# Fitting a Nanobody to a Greasy, Charged Loop Surface on ACR

The target is ACR, a protein from Pseudomonadota; the sequence shown may be only one of its domains. The surface in question poses a mixed chemical problem. Much of it is loop, and much of that is greasy: Ala34, Pro35, Phe38, Trp39 and Pro78. Set among these are His37, which can both pack and hydrogen bond, and the positively charged Arg32. A binder must cover the greasy parts without burying charge where it has no partner.

Target, ACR: MELALTADQRSEGLMYRREMAPDHGMLFDMERVAPAHFWMRNTYISLDIIFIEKNGRVATIAANTEPLSERMIGSGVPVRFVLELVAGTAAKIGLAPGDRVDHPVIAAAQ

The binder is a nanobody, a single antibody domain whose three variable loops (CDR1, CDR2 and CDR3) usually do most of the binding. Residues are numbered sequentially along each chain, not by an antibody scheme.

Starting nanobody: EVQLVESGGGLVQAGGSLRLSCAASGFTLSDAITYWYRQAPGKEREWVAAIETDGNTEYADSVKGRFTISRDNSKNTVYLQMNSLKPEDTAVYYCNVYKFLSPRYPEEYWGQGTQVTVSS

Backbone model:
């Protein structure tokens, strides 16, 4: 079974600044703190890829990634979590580097 | 079958040097990111260094300037040159390879580890 976390987002009822439960995203716990790298090979939709430090701080956002691209997308710094959102979602909810993601999986890893 | 075999560990005095090797069989190291991790007794495993497919290198702050990661594609081997060793570098050192696929199908391998002991 894959480890995947689905979050619910209701546009009218979810007025957040830095604490978001994205509607259609996957949160991955890498189970280690190290630079992370991903690519869009075999991924047919554009994604926002959010690299998150162990304490929940957003380190890097790779927004609007190119579908099917084989170019590596790296965190640039050590991270523990990766959040994948449908492209444009990070901008819509105002998520930026330095923000803190509040999620039970991240809290449990503390 | 994929195998990673670390070697080169041992006992060394503070200020000394060691070179660790991670030899791979069953896949090509230049197709993946290779990491070195270490774990001291009673502590969490920590990342030390990484070398990317394009040869770009990354280091943890605690080892910058003292450790160098490199890859020899003709030998399918990654090295960790450790200079100016300190007692706090004492740990089991692990080679880890992560071949990037979608997050749904990660391909990851670990070696068995090699002990490095730095005496004062």
């Amino acid at each position: 079974m894959e480890l995947a976390l689905t979050a619910d987002q209701r546009s009218e009822g979810l007025m957040y600044r830095r604490e978001m439960a994205p509607d259609h995203g996957m949160l991955f716990d890498m189970e280690r703190v190290a630079p992370a790298h991903f690519w869009m090979r075999n991924t047919y939709i554009s994604l926002d890829i959010i690299f998150i430090e162990k304490n929940g701080r957003v380190a890097t956002i790779a927004a609007n990634t190119e579908p099917l691209s084989e170019r590596m997308i790296g965190s640039g710094v050590p991270v523990r979590f990766v959040l994948e959102l449908v492209a444009g979602t990070a901008a819509k909810i105002g998520l930026a580097p330095g923000d803190r993601v509040d999620h039970p999986v991240i809290a449990a890893a503390q | 079958e994929v195998q990673l075999v670390e070697s080169g560990g041992g006992l060394v005095q503070a200020g000394g040097s060691l070179r660790l090797s991670c030899a791979a069989s069953g896949f090509t190291l230049s197709d993946a990111i290779t990491y070195w991790y270490r774990q001291a007794p009673g502590k969490e495993r920590e990342w030390v260094a990484a070398i990317e497919t394009d040869g770009n290198t990354e280091y943890a702050d605690s080892v910058k300037g003292r450790f160098t990661i490199s890859r020899d594609n003709s030998k399918n081997t990654v090295y960790l040159q450790m200079n100016s060793l300190k007692p706090e570098d004492t740990a089991v050192y692990y080679c880890n390879v992560y071949k990037f696929l979608s997050p749904r199908y990660p391909e990851e391998y670990w070696g068995q580890g090699t002990q490095v002991t730095v005496s004062s």

Structures and outcomes here are computed, not measured: each edit was judged by how a structure prediction model scored the resulting interface.

In the starting model, the binder's Ile33 and Tyr35 (CDR1) met the target's His37, Ala34 and Pro35. Trp47 (framework) covered Ala34, Pro35 and Pro78, while Glu108 (CDR3) formed a salt bridge with Arg32. Each variant below changed the current lead, which was replaced only when a variant came out ahead.

## Leucine 101 to aspartate

This CDR3 edit, leucine 101 to aspartate, came out far behind the current lead in the prediction, so the starting design stayed. Leu101 had made only light contact with the target's Phe38 and Trp39. With Asp101, the model could not settle on a reliable placement. Such slight original contacts do not explain so large a drop.

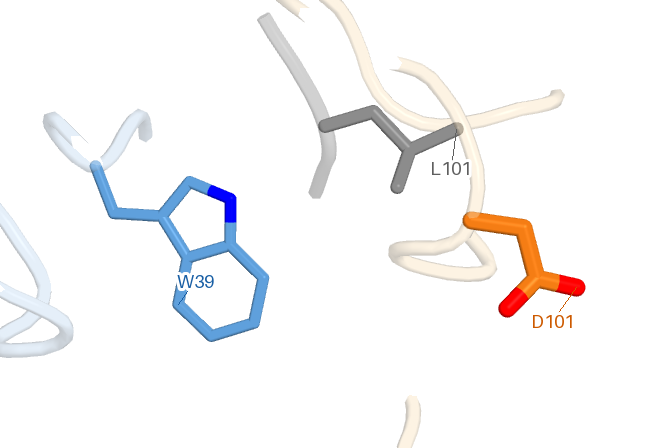
Leucine 101 (gray) to aspartate (orange), laid onto the earlier design's pose, with the target's Trp39 in blue. The close-ups each come from a single predicted structure, whose polar contacts are dashed; some don't hold up in repeat predictions, and the text doesn't count them.

## Arginine 104 to glutamate

Changing arginine 104 to glutamate, also in CDR3, was predicted to weaken binding, and the lead was kept. The edit reversed the side chain's charge. Arg104 had shown no lasting contact with the target, and the variant's pose was too uncertain to read, so the contacts leave the result unexplained.

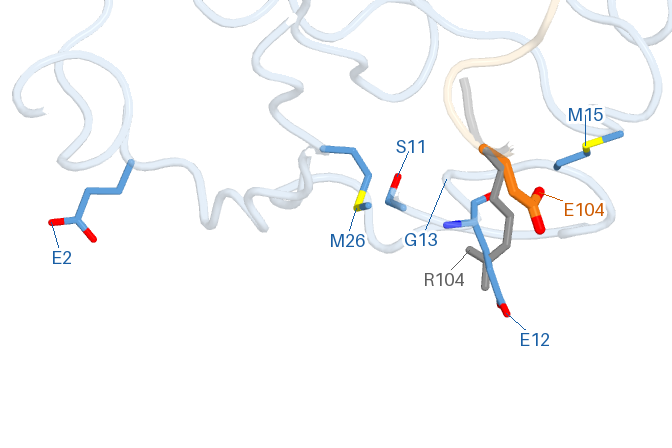
Arginine 104 to glutamate, with the target's Glu2, Ser11, Glu12, Gly13, Met15 and Met26.

## Phenylalanine 100 to leucine

Phenylalanine 100 to leucine was inferior by the score and was not carried forward. Phe100, in CDR3, had used its backbone to hydrogen bond with the target's Trp39. Leucine does not remove that backbone, but it is smaller and lacks the aromatic ring, which may have mattered. The variant gave no dependable pose to test the idea.

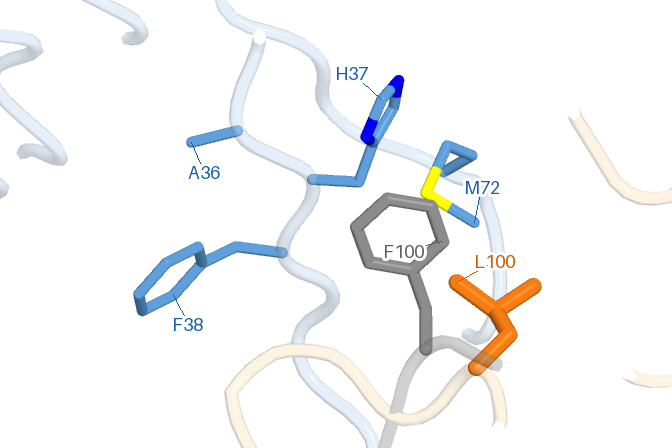
Phenylalanine 100 to leucine, with the target's Ala36, His37, Phe38 and Met72.

## Arginine 104 to tyrosine

With arginine 104 to tyrosine, predicted affinity decreased, and the lead again stood. Tyrosine is large and aromatic but uncharged. Glutamate had also fared worse here, and what both replacements lack is arginine's positive charge. That charge may therefore be useful, although no steady contact in the lead showed where, and this variant's placement was unclear too.

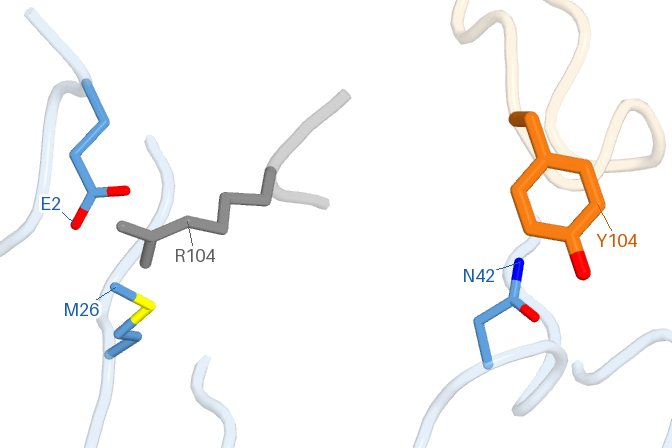
Arginine 104 to tyrosine, laid onto the earlier design's pose, with the target's Glu2, Met26 and Asn42.

## Isoleucine 33 to leucine

Isoleucine 33 to leucine, in CDR1, was disfavored by the calculation, leaving the lead unchanged. Ile33 had packed against the target's His37. Leucine is equally greasy and has the same number of atoms, but it branches at a different point, so side-chain shape is a possible reason. The model offered no firm pose for checking this.

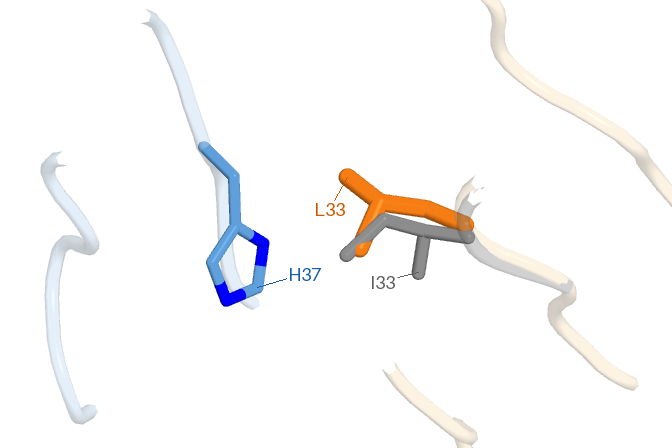
Isoleucine 33 to leucine, laid onto the earlier design's pose, with the target's His37.

## Glutamate 58 to leucine

Glutamate 58 to leucine, in CDR2, was predicted to strengthen binding and became the current lead. Glu58 had rested on the target's Pro35; Leu58 covered both Pro35 and Gly76. A greasy side chain probably suits this uncharged patch better than a charged one.

The pose also shifted. Ile33 now reached the target's Met72, and Tyr35 gained a hydrogen bond to His37. In exchange, Tyr37 lost its packing on Arg32, Glu44 its salt bridge with Lys54, and Pro103 its contact with Phe28.

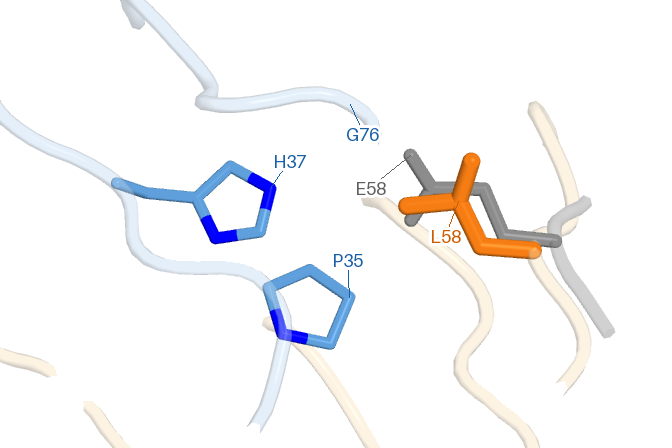
Glutamate 58 to leucine, with the target's Pro35, His37 and Gly76.

## Tyrosine 105 to phenylalanine

Tyrosine 105 to phenylalanine left the score essentially level, so the lead with Leu58 was retained. This edit removes only a hydroxyl group. Neither Tyr105 nor Phe105 held a steady contact with the target, though the pose moved somewhat. The hydroxyl was apparently not needed here.

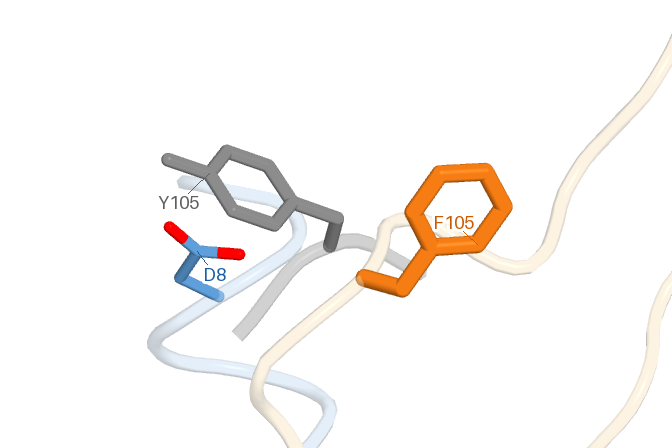
Tyrosine 105 to phenylalanine, with the target's Asp8.

## Leucine 58 to tyrosine

Leucine 58 to tyrosine was far inferior by the score, and Leu58 stayed. The lead's leucine lay against the target's Pro35 and Gly76. Tyrosine is considerably larger and carries a polar hydroxyl; it may simply be too big for this spot. No trustworthy pose emerged to show what became of the contacts.

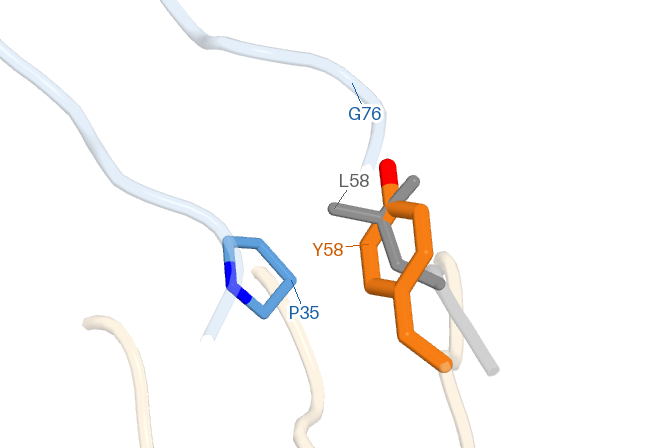
Leucine 58 to tyrosine, with the target's Pro35 and Gly76.

## Phenylalanine 100 to leucine, with leucine at 58

Tried on the current lead, phenylalanine 100 to leucine made no real difference to the prediction, and Phe100 was kept. Phe100 now only grazed the target's His37 and Phe38, while Leu100 packed on Trp39 and Met72. Those added contacts brought no net gain, perhaps because the loss of the aromatic ring offset them. The same edit had scored worse on the starting design, so its effect depended on context.

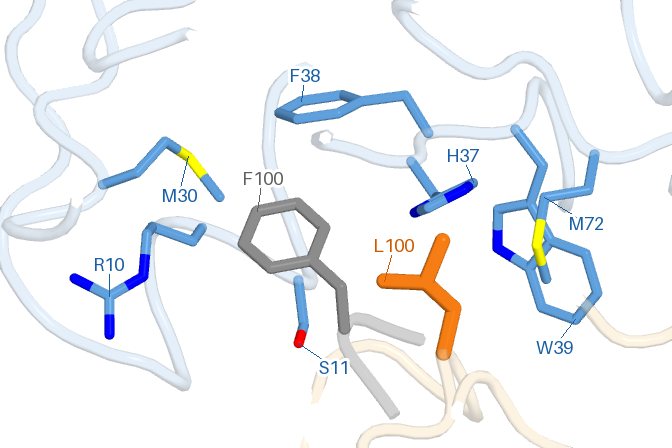
Phenylalanine 100 to leucine, with the target's Arg10, Ser11, Met30, His37, Phe38, Trp39 and Met72.

## Leucine 58 to valine

Leucine 58 to valine came out behind in the prediction and was dropped. Valine is greasy but shorter. It kept the contact with the target's Pro35 and lost the one with Gly76, which suggests that leucine's extra reach was useful.

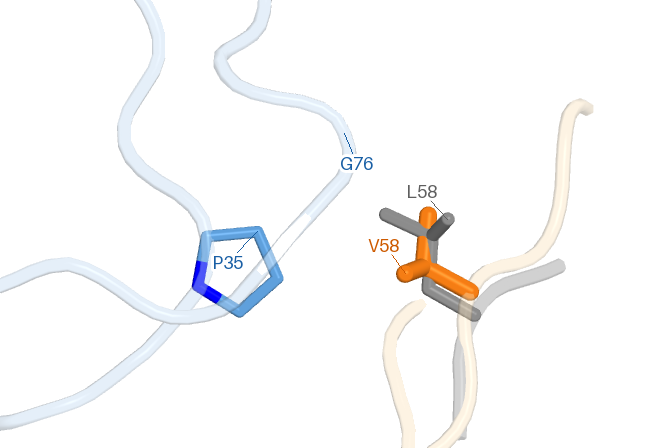
Leucine 58 to valine, with the target's Pro35 and Gly76.

## Proline 106 to aspartate

For proline 106 to aspartate, in CDR3, the calculation showed no meaningful preference, so the lead was unchanged. Pro106 had lightly touched the target's Ser11. Asp106 sat near the target's Asp8, and like charges repel, so a penalty might have been expected. None appeared; the pose shifted, but the contacts do not say what made up the difference.

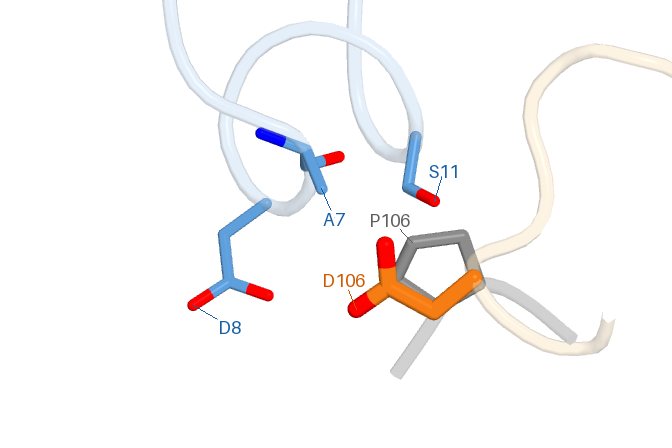
Proline 106 to aspartate, with the target's Ala7, Asp8 and Ser11.

## Tyrosine 35 to tryptophan

Tyrosine 35 to tryptophan was predicted to weaken binding, and Tyr35 remained. In the lead, Tyr35 packed on the target's Ala34 and hydrogen bonded to His37 and to the backbone of Pro35. Trp35 packed on all three residues but made neither hydrogen bond. The pose moved, with Pro103 gaining Phe38 and Leu58 losing Gly76. Tryptophan's greater bulk may have fitted poorly.

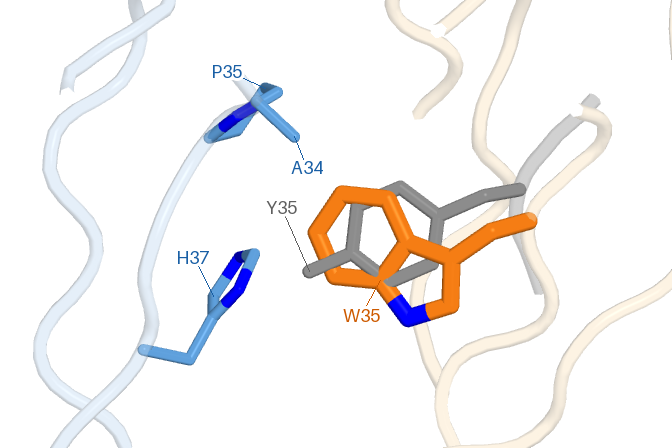
Tyrosine 35 to tryptophan, with the target's Ala34, Pro35 and His37.

## Tyrosine 35 to phenylalanine

Tyrosine 35 to phenylalanine scored on a par with the lead, which was kept. Phe35 also lost both hydrogen bonds, and it touched the target's Ala34, Pro35 and His37 only lightly. The pose shifted, and Pro103 packed on Phe38. Since losing the hydrogen bonds cost nothing overall here, their loss alone is a weak explanation for tryptophan's poorer result; size remains the likelier one.

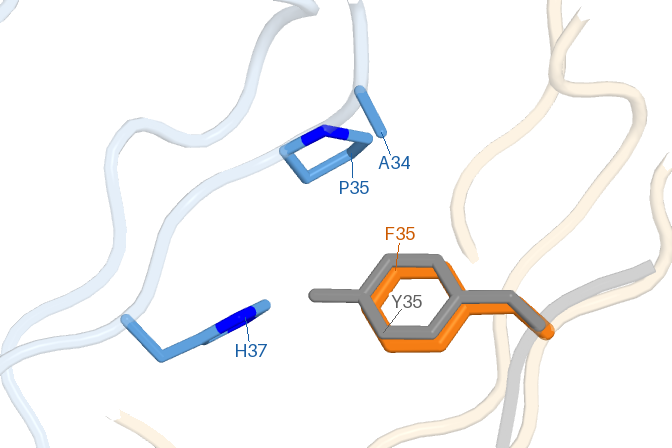
Tyrosine 35 to phenylalanine, with the target's Ala34, Pro35 and His37.

## Serine 102 to aspartate

Serine 102 to aspartate, in CDR3, was favored by the calculation and became the current lead, joining Leu58. Ser102 had held no steady contact, whereas Asp102 packed on the target's Trp39. Aspartate's larger side chain may help it reach that far. The pose also shifted, bringing Arg104 against the target's Met15, so the gain may not belong to residue 102's own contact alone.

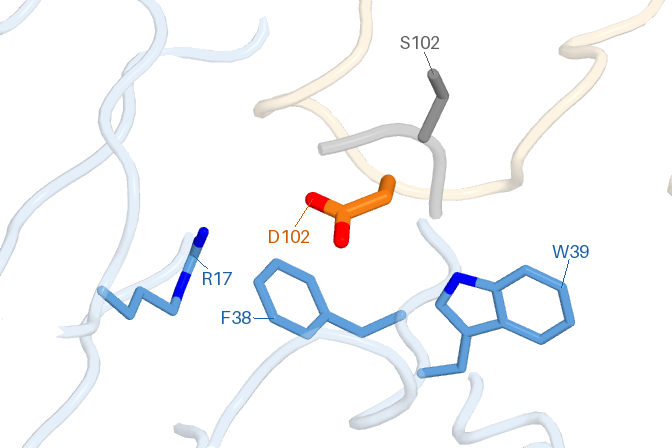
Serine 102 to aspartate, with the old binder laid onto the new pose and the target's Arg17, Phe38 and Trp39.

## Asparagine 96 to tryptophan

With asparagine 96 to tryptophan, at the start of CDR3, predicted affinity decreased sharply, and Asn96 was kept. Asn96 had brushed the target's Arg32; Trp96 found no steady contact. Elsewhere, Tyr37 packed on Arg32, Pro103 on His37, and Arg104 formed a salt bridge with Glu84, while Leu58 lost Gly76 and Arg104 lost Met15. The new contacts evidently did not compensate, and tryptophan's bulk is a plausible cause.

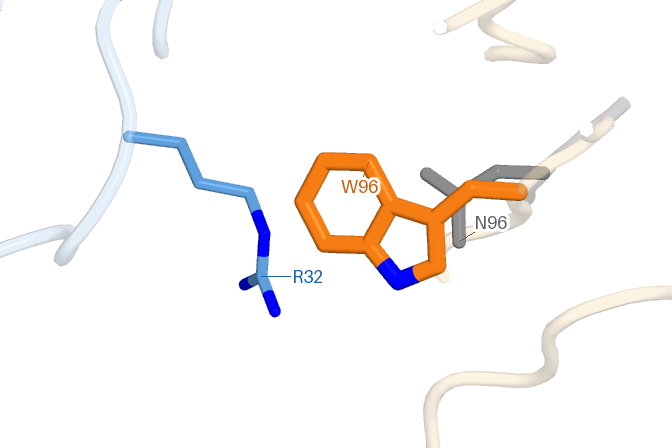
Asparagine 96 to tryptophan, with the target's Arg32.

## Leucine 101 to aspartate, with leucine 58 and aspartate 102

On this background, leucine 101 to aspartate came out ahead in the prediction and became the current lead. Both Leu101 and Asp101 packed on the target's Met72, so the direct contact does not explain the gain. Around it, Tyr37 regained Arg32 and Pro103 packed on Phe28 and Val82, while Glu52 lost its packing on His37. Better packing by these neighbors may have helped.

The same edit had fared far worse on the starting design. The background now differed at positions 58 and 102, and nothing here separates their influence.

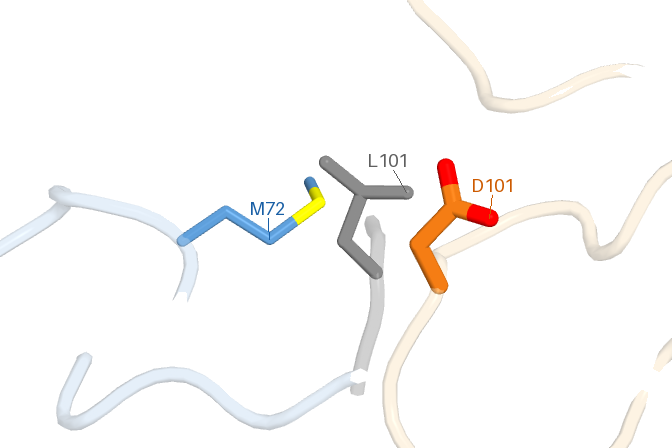
Leucine 101 to aspartate, with the target's Met72.

## Arginine 104 to glutamate, with aspartate 101 in place

Arginine 104 to glutamate was again inferior by the score, and Arg104 stayed. In this lead, Arg104 was well engaged. It packed on the target's Phe28 and Phe38, and it hydrogen bonded to Thr43, to the backbone of Trp39 and, backbone to backbone, with Ser11.

Glu104 kept no steady contact. The pose shifted, Asp101 lost Met72, and Pro103 lost Met30 and Val82. Arginine's positive charge and length again look useful.

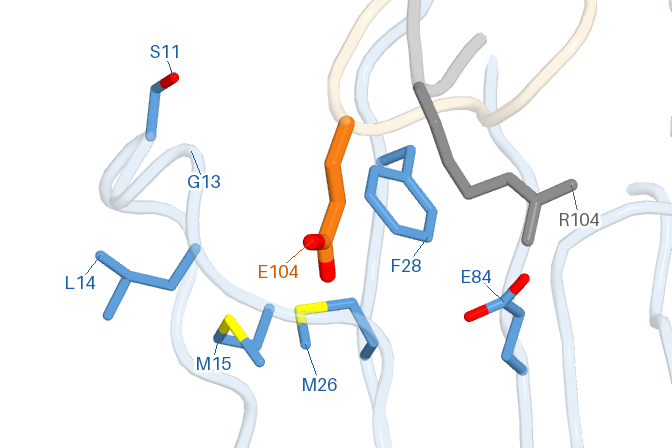
Arginine 104 to glutamate, with the target's Ser11, Gly13, Leu14, Met15, Met26, Phe28 and Glu84.

## Phenylalanine 100 to tyrosine

Phenylalanine 100 to tyrosine left predicted affinity about where it was, so the lead did not change. Both side chains only skimmed the target's Trp39, and Pro106 lost its packing on Arg10. The added hydroxyl seems to have offered no advantage.

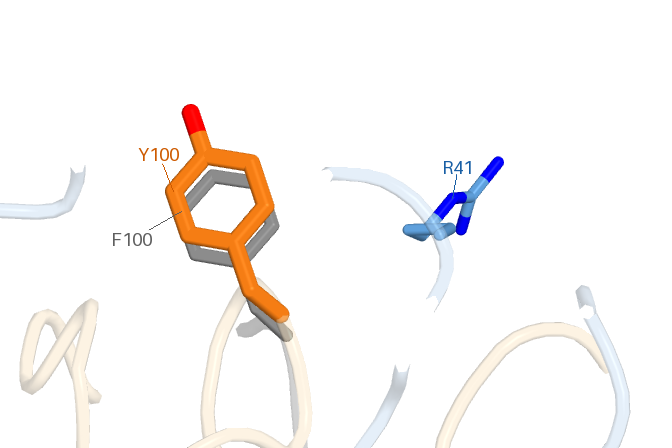
Phenylalanine 100 to tyrosine, with the target's Arg41.

## The overall best design

The best design carried three edits: glutamate 58 to leucine, serine 102 to aspartate and leucine 101 to aspartate. It scored far better than the starting nanobody, with moderate confidence in its predicted interface.

Best design: EVQLVESGGGLVQAGGSLRLSCAASGFTLSDAITYWYRQAPGKEREWVAAIETDGNTLYADSVKGRFTISRDNSKNTVYLQMNSLKPEDTAVYYCNVYKFDDPRYPEEYWGQGTQVTVSS

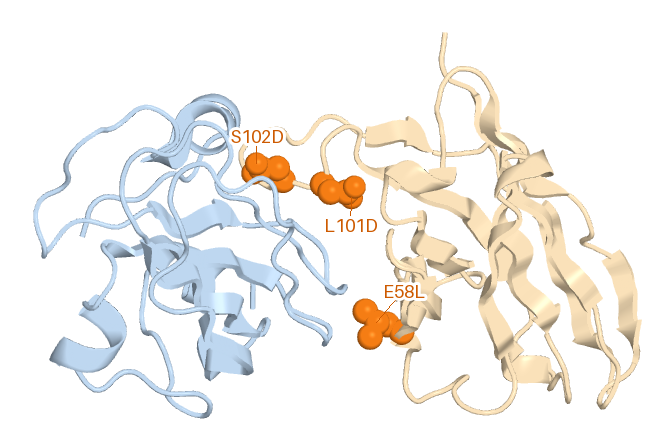
The whole complex, with the target pale blue, the binder pale orange, and the side chains that differ from the start as orange spheres.

## What this target wants from a binder

The predictions favor a greasy side chain of middling size at position 58, against the target's Pro35. Leucine did better than charged glutamate, shorter valine and bulky tyrosine.

In CDR1, they favor isoleucine over leucine at 33, near His37 and Met72. At 35, tyrosine and phenylalanine scored alike, and tryptophan is best avoided.

In CDR3, they favor arginine at 104, where glutamate failed twice and tyrosine once. In the best model it reaches Phe28, Phe38, Trp39 and Thr43. Aspartate at 102, beside Trp39, was better than serine, the only alternative tried. Aspartate at 101 helped only once positions 58 and 102 had changed, so it should not be treated as a general rule.

Position 100 tolerated leucine or tyrosine in later leads, though leucine scored worse at the outset. The single edits at 105 and 106 were neutral. Tryptophan at 96 is one to avoid.

Trp47, packed on Ala34, Pro35 and Pro78, and Glu108, paired with Arg32, also appear in the best model. Neither was varied, so their importance is still an open question.